Engineer: How does a small helical binder grip a site made largely of loops, where greasy side chains lie among polar groups that must give up water? The target is a DUF6950 family protein from Sinorhizobium: MRETLAQFIAANSAMPWTPGGAVDCCLALAEWAIWLGYPDPAAHLRGAYEPGQGQLDILARYGGALPLVASCAAAIGGRPVAVPEIGNIGVVGSARNPLRQFGVIHDGHSWLTRTPTGWTTVSAKALGIWKI

The starting minibinder is: NLIEKFKETYEKYYSSFMALQSVIYELIKKNKVSKKTIKKGMKIFAKVLNAEDEEDQEKYFNKFLDFFKKLQ

Here is the predicted structure of the unmutated complex.
């Protein structure tokens, strides 16, 4: 797992940041699932929104990143867990404000989120965690 | 003016980290900023993403603006 995740992070960091297309902080979790051999759980989201207002609209449509990621995790048989392990996907951030939520992957130590220039650690509260 | 465009973007999108980050990055890419400068600027901007409240978010966004002002 640790070597596989490191290879994915390196490869994914080289992909262009394309909200609604190839990569954003939530679509990166789908890319991780594809890397692990799952069918794309986010196929219906690709091409469905643009940076900025389009991201606001899609988040409003699903009620935030948490329900969006939860539905994608369920579609590939992901299991909810209480304690994060390396390779788990998750959503962290504000339970009260669905616009302040991030898709994340656990590296065994910290939550990582995809940004336009790579991956960074986030120290927000875990709202949902799935083993895939 | 890039600084004014950053301020306009913040006013519109400050409530959504995902949208704010995406539009800020698009503005930087459109303005012939070097890859080194983009990396440094977005590293400073990452502190905006980790802010606990709107006051800290604005504080870190102003530091991001100051970084680009110094490049003038």
């Amino acid at each position: 797992m640790r070597e596989t995740l490191a290879q994915f992070i390196a490869a994914n960091s080289a992909m262009p940041w394309t909200p609604g297309g190839a990569v954003d902080c939530c679509l990166a979790l789908a890319e991780w699932a594809i890397w692990l051999g799952y069918p794309d759980p986010a196929a219906h989201l690709r091409g469905a929104y643009e940076p900025g207002q389009g991201q606001l609209d899609i988040l409003a449509r699903y009620g935030g990143a948490l329900p969006l990621v939860a539905s994608c995790a369920a579609a590939i048989g992901g299991r909810p867990v209480a304690v994060p392990e390396i390779g788990n996907i998750g959503v962290v951030g504000s339970a009260r404000n669905p616009l302040r939520q991030f898709g994340v992957i656990h590296d065994g130590h910290s939550w990582l989120t995809r940004t336009p220039t790579g991956w960074t650690t986030v120290s927000a509260k875990a709202l949902g965690i799935w083993k895939i | 003016n890039l600084i004014e465009k950053f301020k306009e973007t913040y006013e519109k999108y400050y409530s959504s980290f995902m949208a704010l980050q995406s539009v800020i990055y698009e503005l930087i890419k459109k303005n012939k900023v070097s890859k080194k400068t983009i990396k440094k600027g977005m590293k400073i901007f990452a502190k905006v993403l980790n802010a606990e409240d709107e006051e800290d978010q604005e504080k870190y966004f102003n530091k991001f603006l100051d970084f680009f002002k110094k490049l003038q």

Analyst: It needs to cover the greasy patches while offering buried polar groups new partners. Every structure and outcome here is computed, with no experimental confirmation.

Engineer: Assume the binder gets methionine in place of Phe17, arginine in place of Tyr25, valine in place of Ile38 and phenylalanine in place of Leu49. On the target, Phe17 touches Arg100 and Phe102, Tyr25 touches Trp17 and Pro116, Ile38 grazes Thr117, and Leu49 meets Phe102. Is binding predicted to drop?

Analyst: Yes, sharply. No reliable pose emerges, so contacts cannot explain the loss.

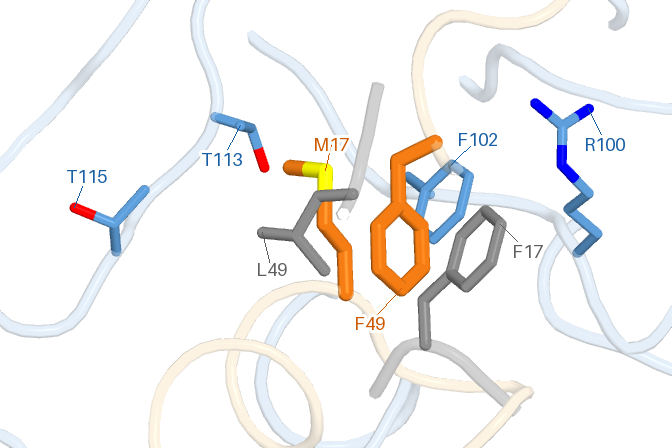
Methionine in place of Phe17 and phenylalanine in place of Leu49 near target Arg100 and Phe102, with old side chains gray, new ones orange and target residues blue. Each close-up shows one of several predicted models, with close polar atoms joined by dashes; the text counts only contacts that most of the models share.

Engineer: Take phenylalanine in place of both Ser22 and Tyr25, leucine in place of Glu26 and aspartate in place of Ile38. Ser22 hydrogen-bonds to target Trp17 and Gln55 and, like Glu26, touches Pro51. Is this a stronger binder?

Analyst: No, it is predicted to be far weaker, with no dependable placement. Losing serine's hydrogen bonds may contribute.

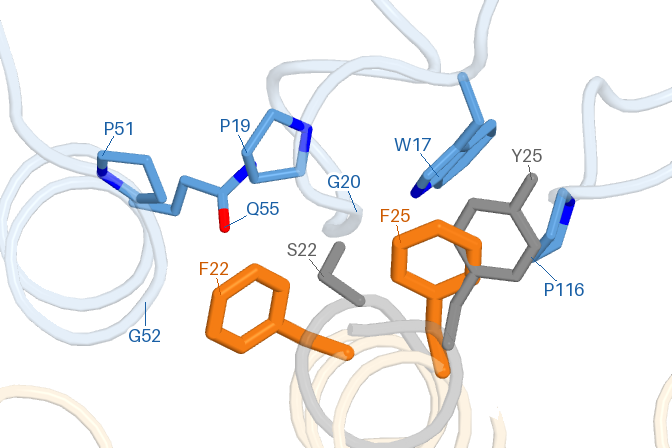
Phenylalanine in place of Ser22 and Tyr25, near target Trp17, Pro51 and Gln55.

Engineer: Would glutamine in place of Phe17 and arginine in place of Ala19 hurt the grip? Ala19 rests against target Gly52 and Leu56.

Analyst: Yes, predicted binding weakens greatly, and the pose is uncertain. Perhaps these polar side chains suit nonpolar contacts poorly. The start remains the working design.

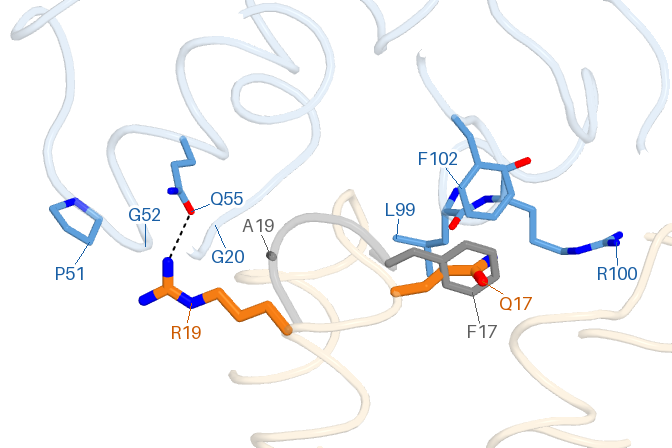
Glutamine in place of Phe17 and arginine in place of Ala19, near target Phe102 and Gly52.

Engineer: Assume proline in place of Met18, methionine in place of Val23, tyrosine in place of Glu26 and serine in place of Asn50. Met18 touches target Cys25, Cys26 and Leu59; the others respectively graze Gly52, touch Pro51 and touch Val122. Is binding predicted to drop?

Analyst: No, it's predicted to rise, and this becomes the working design. Pro18 keeps target Cys25 and Leu59 and adds a backbone hydrogen bond to Gln55. Met23 covers target Pro51 and Gly52, Tyr26 meets Pro19 and Pro51 and bonds to Trp17's backbone, and Ser50 bonds to Ser123's backbone. Binder Phe17 gains a backbone bond to target Leu99. Together these probably outweigh contacts lost at target Gln53 and Leu56.

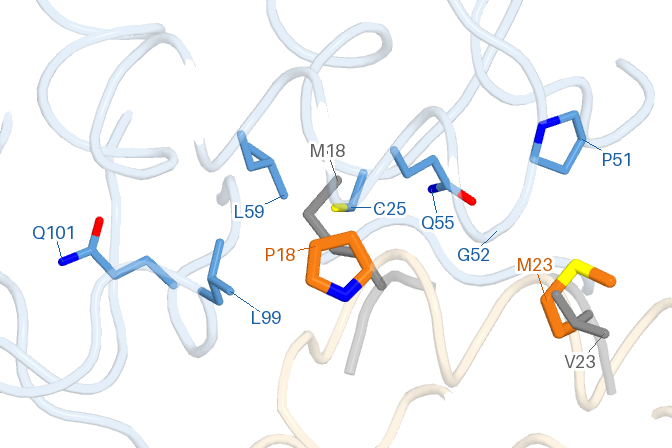
Proline in place of Met18 and methionine in place of Val23, near target Cys25, Pro51 and Gln55.

Engineer: With lysine in place of Tyr25, which lies on target Trp17 and Pro116, and alanine in place of Ser50, which bonds to Ser123, is the binder stronger?

Analyst: No, far weaker in the prediction, with no settled pose. Losing the ring, serine's hydroxyl or both could be responsible.

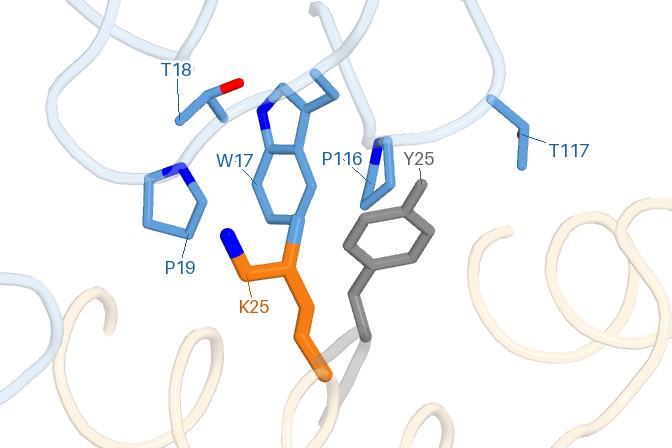
Lysine in place of Tyr25, near target Trp17 and Pro116.

Engineer: Would glutamate in place of Leu49 and arginine in place of Glu54 hurt the grip? Leu49 touches target Phe102, and Glu54 grazes Arg100.

Analyst: Yes, predicted binding weakens. Glu49 forms a salt bridge with target Arg100, but Arg54 has no lasting partner and binder Ser50 loses its bond. An ion pair apparently fails to repay the lost contacts.

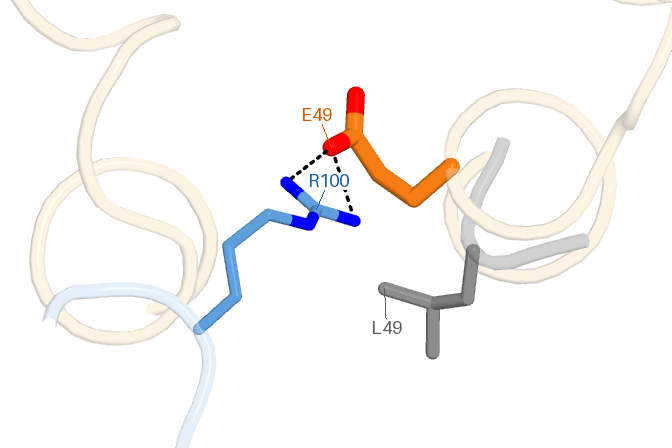
Glutamate in place of Leu49 near target Arg100, with the old binder overlaid on the new pose.

Engineer: Assume leucine in place of Phe17, which contacts target Leu99, Arg100 and Phe102, and methionine in place of Gln21, which contacts Thr115 and Pro116. Is binding predicted to drop?

Analyst: No, it's predicted to rise, and both substitutions carry forward. Leu17 keeps target Leu99 and Arg100 but leaves Phe102, while Met21 adds target Trp17. Its flexible, nonpolar chain plausibly suits that ring, though neither substitution is tested alone.

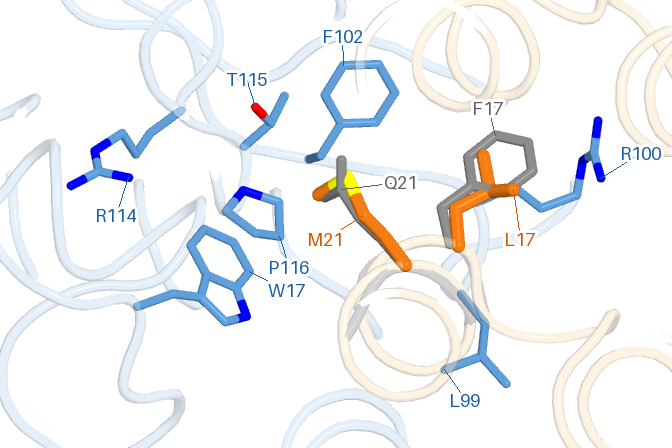
Methionine in place of Gln21 and leucine in place of Phe17, near target Trp17, Arg100 and Pro116.

Engineer: Take phenylalanine in place of Leu17, methionine in place of Pro18, glutamate in place of Tyr26 and alanine in place of Val48. The first three hold the contacts described, and Val48 has no steady partner. Is this stronger?

Analyst: No, it's predicted to be weaker. Met18 reaches target Cys26 and Phe102, but Phe17 only grazes Leu99, and Glu26 abandons target Trp17, Pro19 and Pro51. Those losses likely dominate.

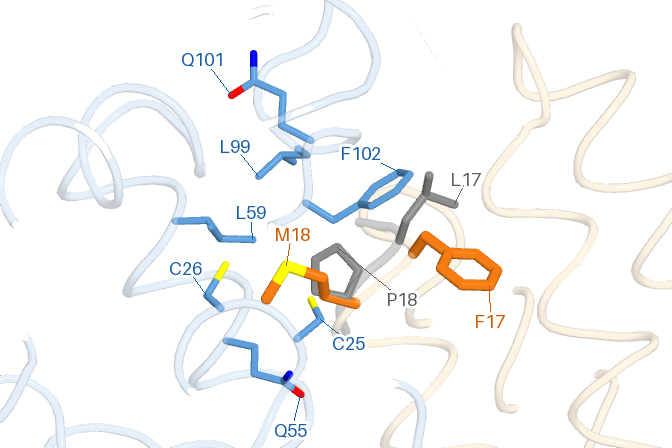
Methionine in place of Pro18 and phenylalanine in place of Leu17, near target Cys25, Leu99 and Phe102.

Engineer: Would tryptophan in place of Tyr25 and glutamine in place of Met42 hurt the grip? Both old residues touch target Pro116, with Tyr25 also on Trp17 and Met42 on Thr117.

Analyst: Yes, modelled binding falls steeply. Trp25 adds target Thr117, Gln42 shifts to Thr115, and binder Tyr26 loses its hydrogen bond. The larger ring or the polar amide may fit this loop poorly.

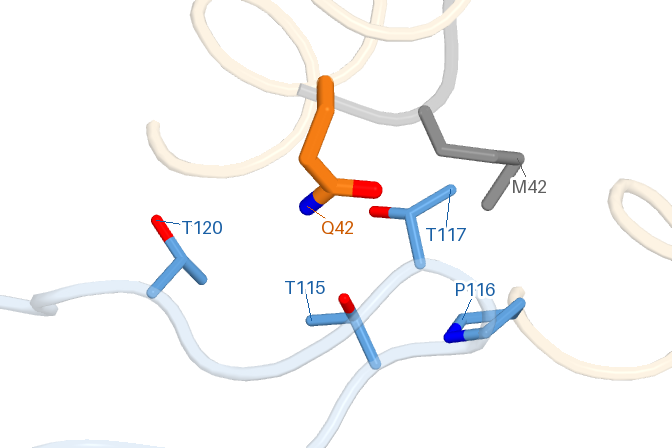
Glutamine in place of Met42, near target Thr115, Pro116 and Thr117.

Engineer: Assume alanine in place of Gly41, which has no steady contact, and phenylalanine in place of that same Met42. Is binding predicted to drop?

Analyst: No, it's predicted to rise, giving a new working design. Phe42 keeps target Pro116 and Thr117, and binder Ile38 settles against Thr117. Ala41 stays off the target. It may stabilize its helix, while the rigid ring may pack more snugly.

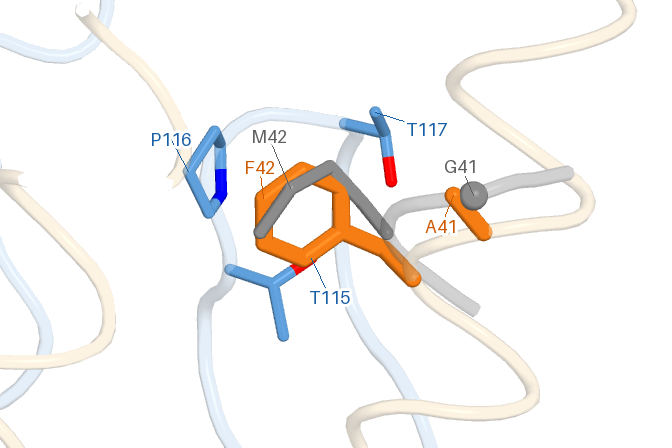
Phenylalanine in place of Met42 and alanine in place of Gly41, with target Pro116 and Thr117.

Engineer: Take tyrosine in place of Pro18, leucine in place of Tyr26, arginine in place of Lys39 and histidine in place of Asp53. On the target, Pro18 contacts Cys25, Gln55 and Leu59, Tyr26 covers Pro19 and Pro51, Lys39 touches Thr117, and Asp53 grazes Arg100. Is this stronger?

Analyst: No, it's predicted to be much weaker. Tyr18 leaves target Gln55 and Leu59 for Trp17, Phe102 and hydrogen bonds to Thr113 and Arg114. The other three keep their partners, so the bulky ring is the likeliest cause.

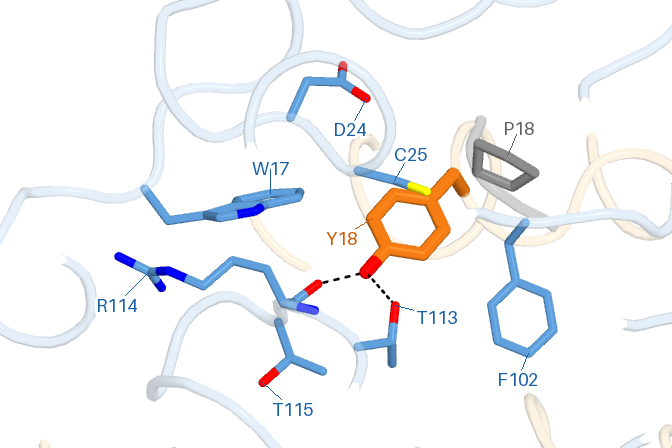
Tyrosine in place of Pro18, near target Trp17, Thr113 and Arg114.

Engineer: Would methionine in place of Pro18, glutamine in place of both Met21 and Met23, and leucine in place of Tyr60 hurt the grip? Met21 covers target Trp17, Thr115 and Pro116, Met23 covers Pro51 and Gly52, and Tyr60 lacks steady contact.

Analyst: Yes, severely, in the prediction. Met18 adds target Cys26, Gln21 loses Thr115, and Gln23 bonds to Pro51's backbone. Stripping water from two amides may cost more than that bond returns.

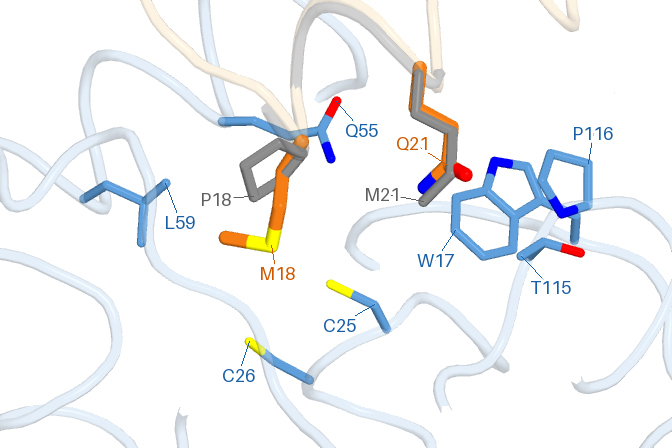
Methionine in place of Pro18 and glutamine in place of Met21, near target Trp17, Cys25 and Thr115.

Engineer: Assume tyrosine in place of Ala19, which touches target Gly52, and serine in place of Ala51, whose backbone bonds to Arg100. Is binding predicted to drop?

Analyst: Yes, sharply. Ser51 adds a bond to target Arg100, and Tyr19 spreads over Gly52, Gln55 and Leu56. Binder Tyr13 and Ser16 lose their contacts, suggesting the ring crowds them out.

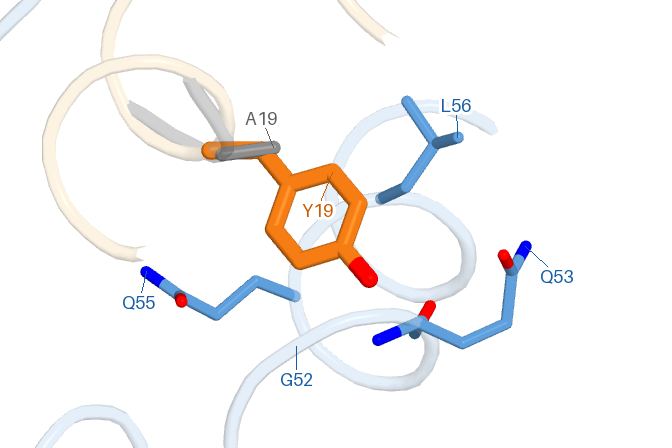
Tyrosine in place of Ala19, near target Gly52, Gln55 and Leu56.

Engineer: Pair serine in place of Ala51 with aspartate in place of Ser15, which grazes target Leu56, Leu99 and Arg100. Is that stronger?

Analyst: No, it's predicted to bind about as well, and the working design stays. Asp15 bonds to target Asn97 while Ser51 loses Arg100, perhaps an even trade. This points toward Tyr19 as the previous design's problem.

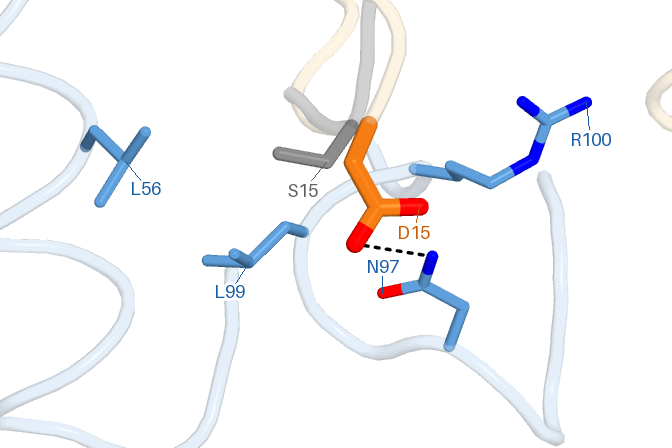
Aspartate in place of Ser15, near target Asn97 and Leu99.

Engineer: Would alanine in place of Leu27, aspartate in place of Lys30, phenylalanine in place of Tyr60 and glutamate in place of Lys63 hurt the grip? None of the old residues steadily touches the target.

Analyst: No, predicted binding improves, and all four carry forward. The new residues also lack steady contacts, so the interface doesn't explain the gain.

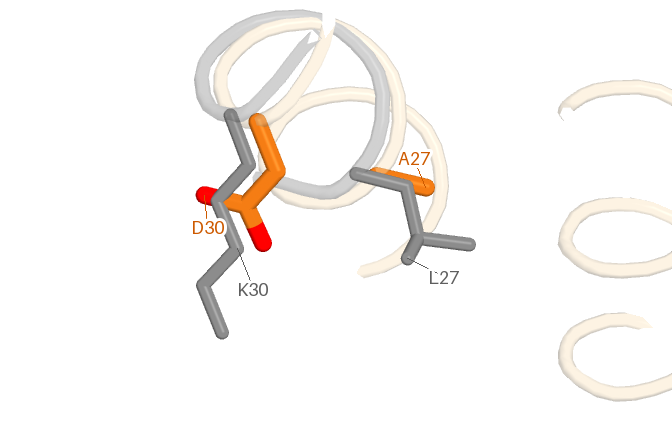
Alanine in place of Leu27 and aspartate in place of Lys30, with no target residue close enough to draw.

Engineer: Assume methionine in place of both Pro18 and Phe42, glutamine in place of Met21 and glycine in place of Met23. Phe42 now covers target Thr115 and Pro116, and the others sit as before. Is binding predicted to drop?

Analyst: Yes, greatly. Met18 touches target Gln55 without the hydrogen bond, Gln21 loses Thr115, Gly23 loses contact, and Met42 only skims the surface. Binder Ser22 also loses its bond to target Trp17. The damage is probably cumulative.

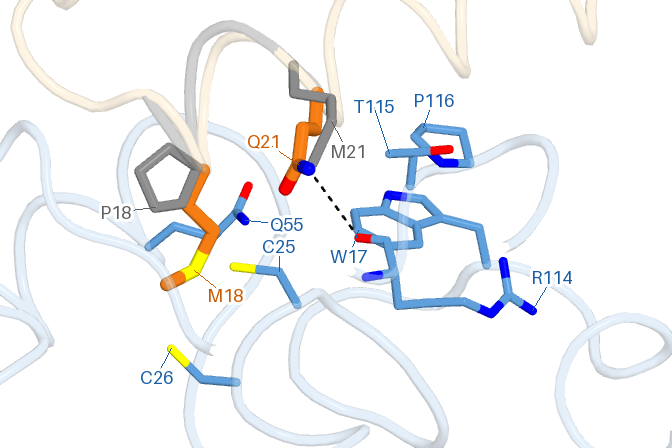
Methionine in place of Pro18 and glutamine in place of Met21, near target Trp17, Gln55 and Pro116.

Engineer: With asparagine in place of Ser16, which touches target Leu56, and alanine in place of Glu52, which grazes Arg100, is the binder stronger?

Analyst: No, it's predicted to be far weaker. Asn16 adds target Leu99 and Ala52 still grazes Arg100, leaving the loss unexplained.

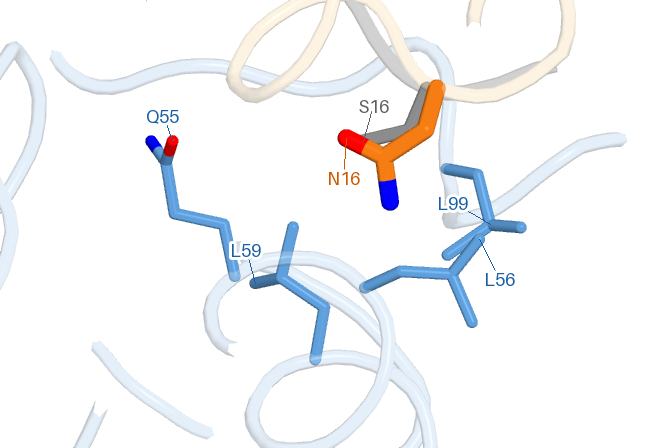
Asparagine in place of Ser16, near target Leu56 and Leu99.

Engineer: Would leucine in place of both Lys39 and Asp53, lysine in place of Leu49 and valine in place of Ala51 hurt the grip? Lys39 touches target Thr117, Leu49 covers Phe102 and Val122, and the other two bond to Arg100 through their backbones.

Analyst: Yes, predicted binding falls steeply, with no trustworthy pose. Putting charge against a greasy patch is one possible cause.

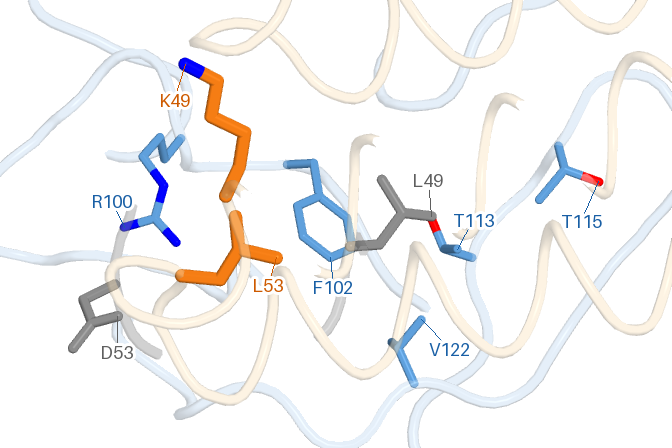
Lysine in place of Leu49 and leucine in place of Asp53, overlaid on the earlier pose near target Arg100, Phe102 and Val122.

Engineer: Which design is best overall?

Analyst: The working design, which has a confidently modelled interface and is predicted to bind far better than the start: NLIEKFKETYEKYYSSLPALMSMIYYAIKDNKVSKKTIKKAFKIFAKVLSAEDEEDQEKFFNEFLDFFKKLQ

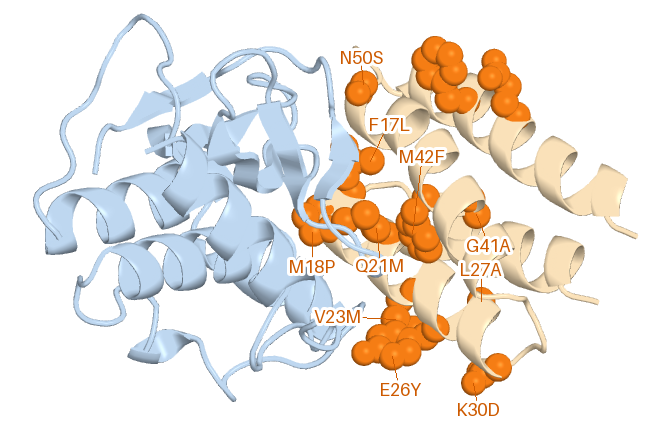
The final complex, with the target pale blue, the binder pale orange and side chains that differ from the start as orange spheres.

Engineer: What does this target want from a binder?

Analyst: The predictions favor a largely nonpolar face on the second helix: Leu17 against target Arg100 and Phe102, compact Pro18 against Cys25 and Leu59, Met21 and Tyr25 over Trp17 and Pro116, and Met23 and Tyr26 around Pro51. On the third helix, they favor hydrophobic Phe42 by target Pro116 and Leu49 by Phe102 and Val122. Binder Ser22 and Ser50 supply small hydrogen-bonding groups, while Gln57 and the backbones of Ala51 and Asp53 hold target Arg100.

They disfavor designs with bulk at binder positions 18, 19 or 22, amides at 21, 23 or 42, or charge at 25 or 49. Because the substitutions come in groups, each single-position preference remains an inference.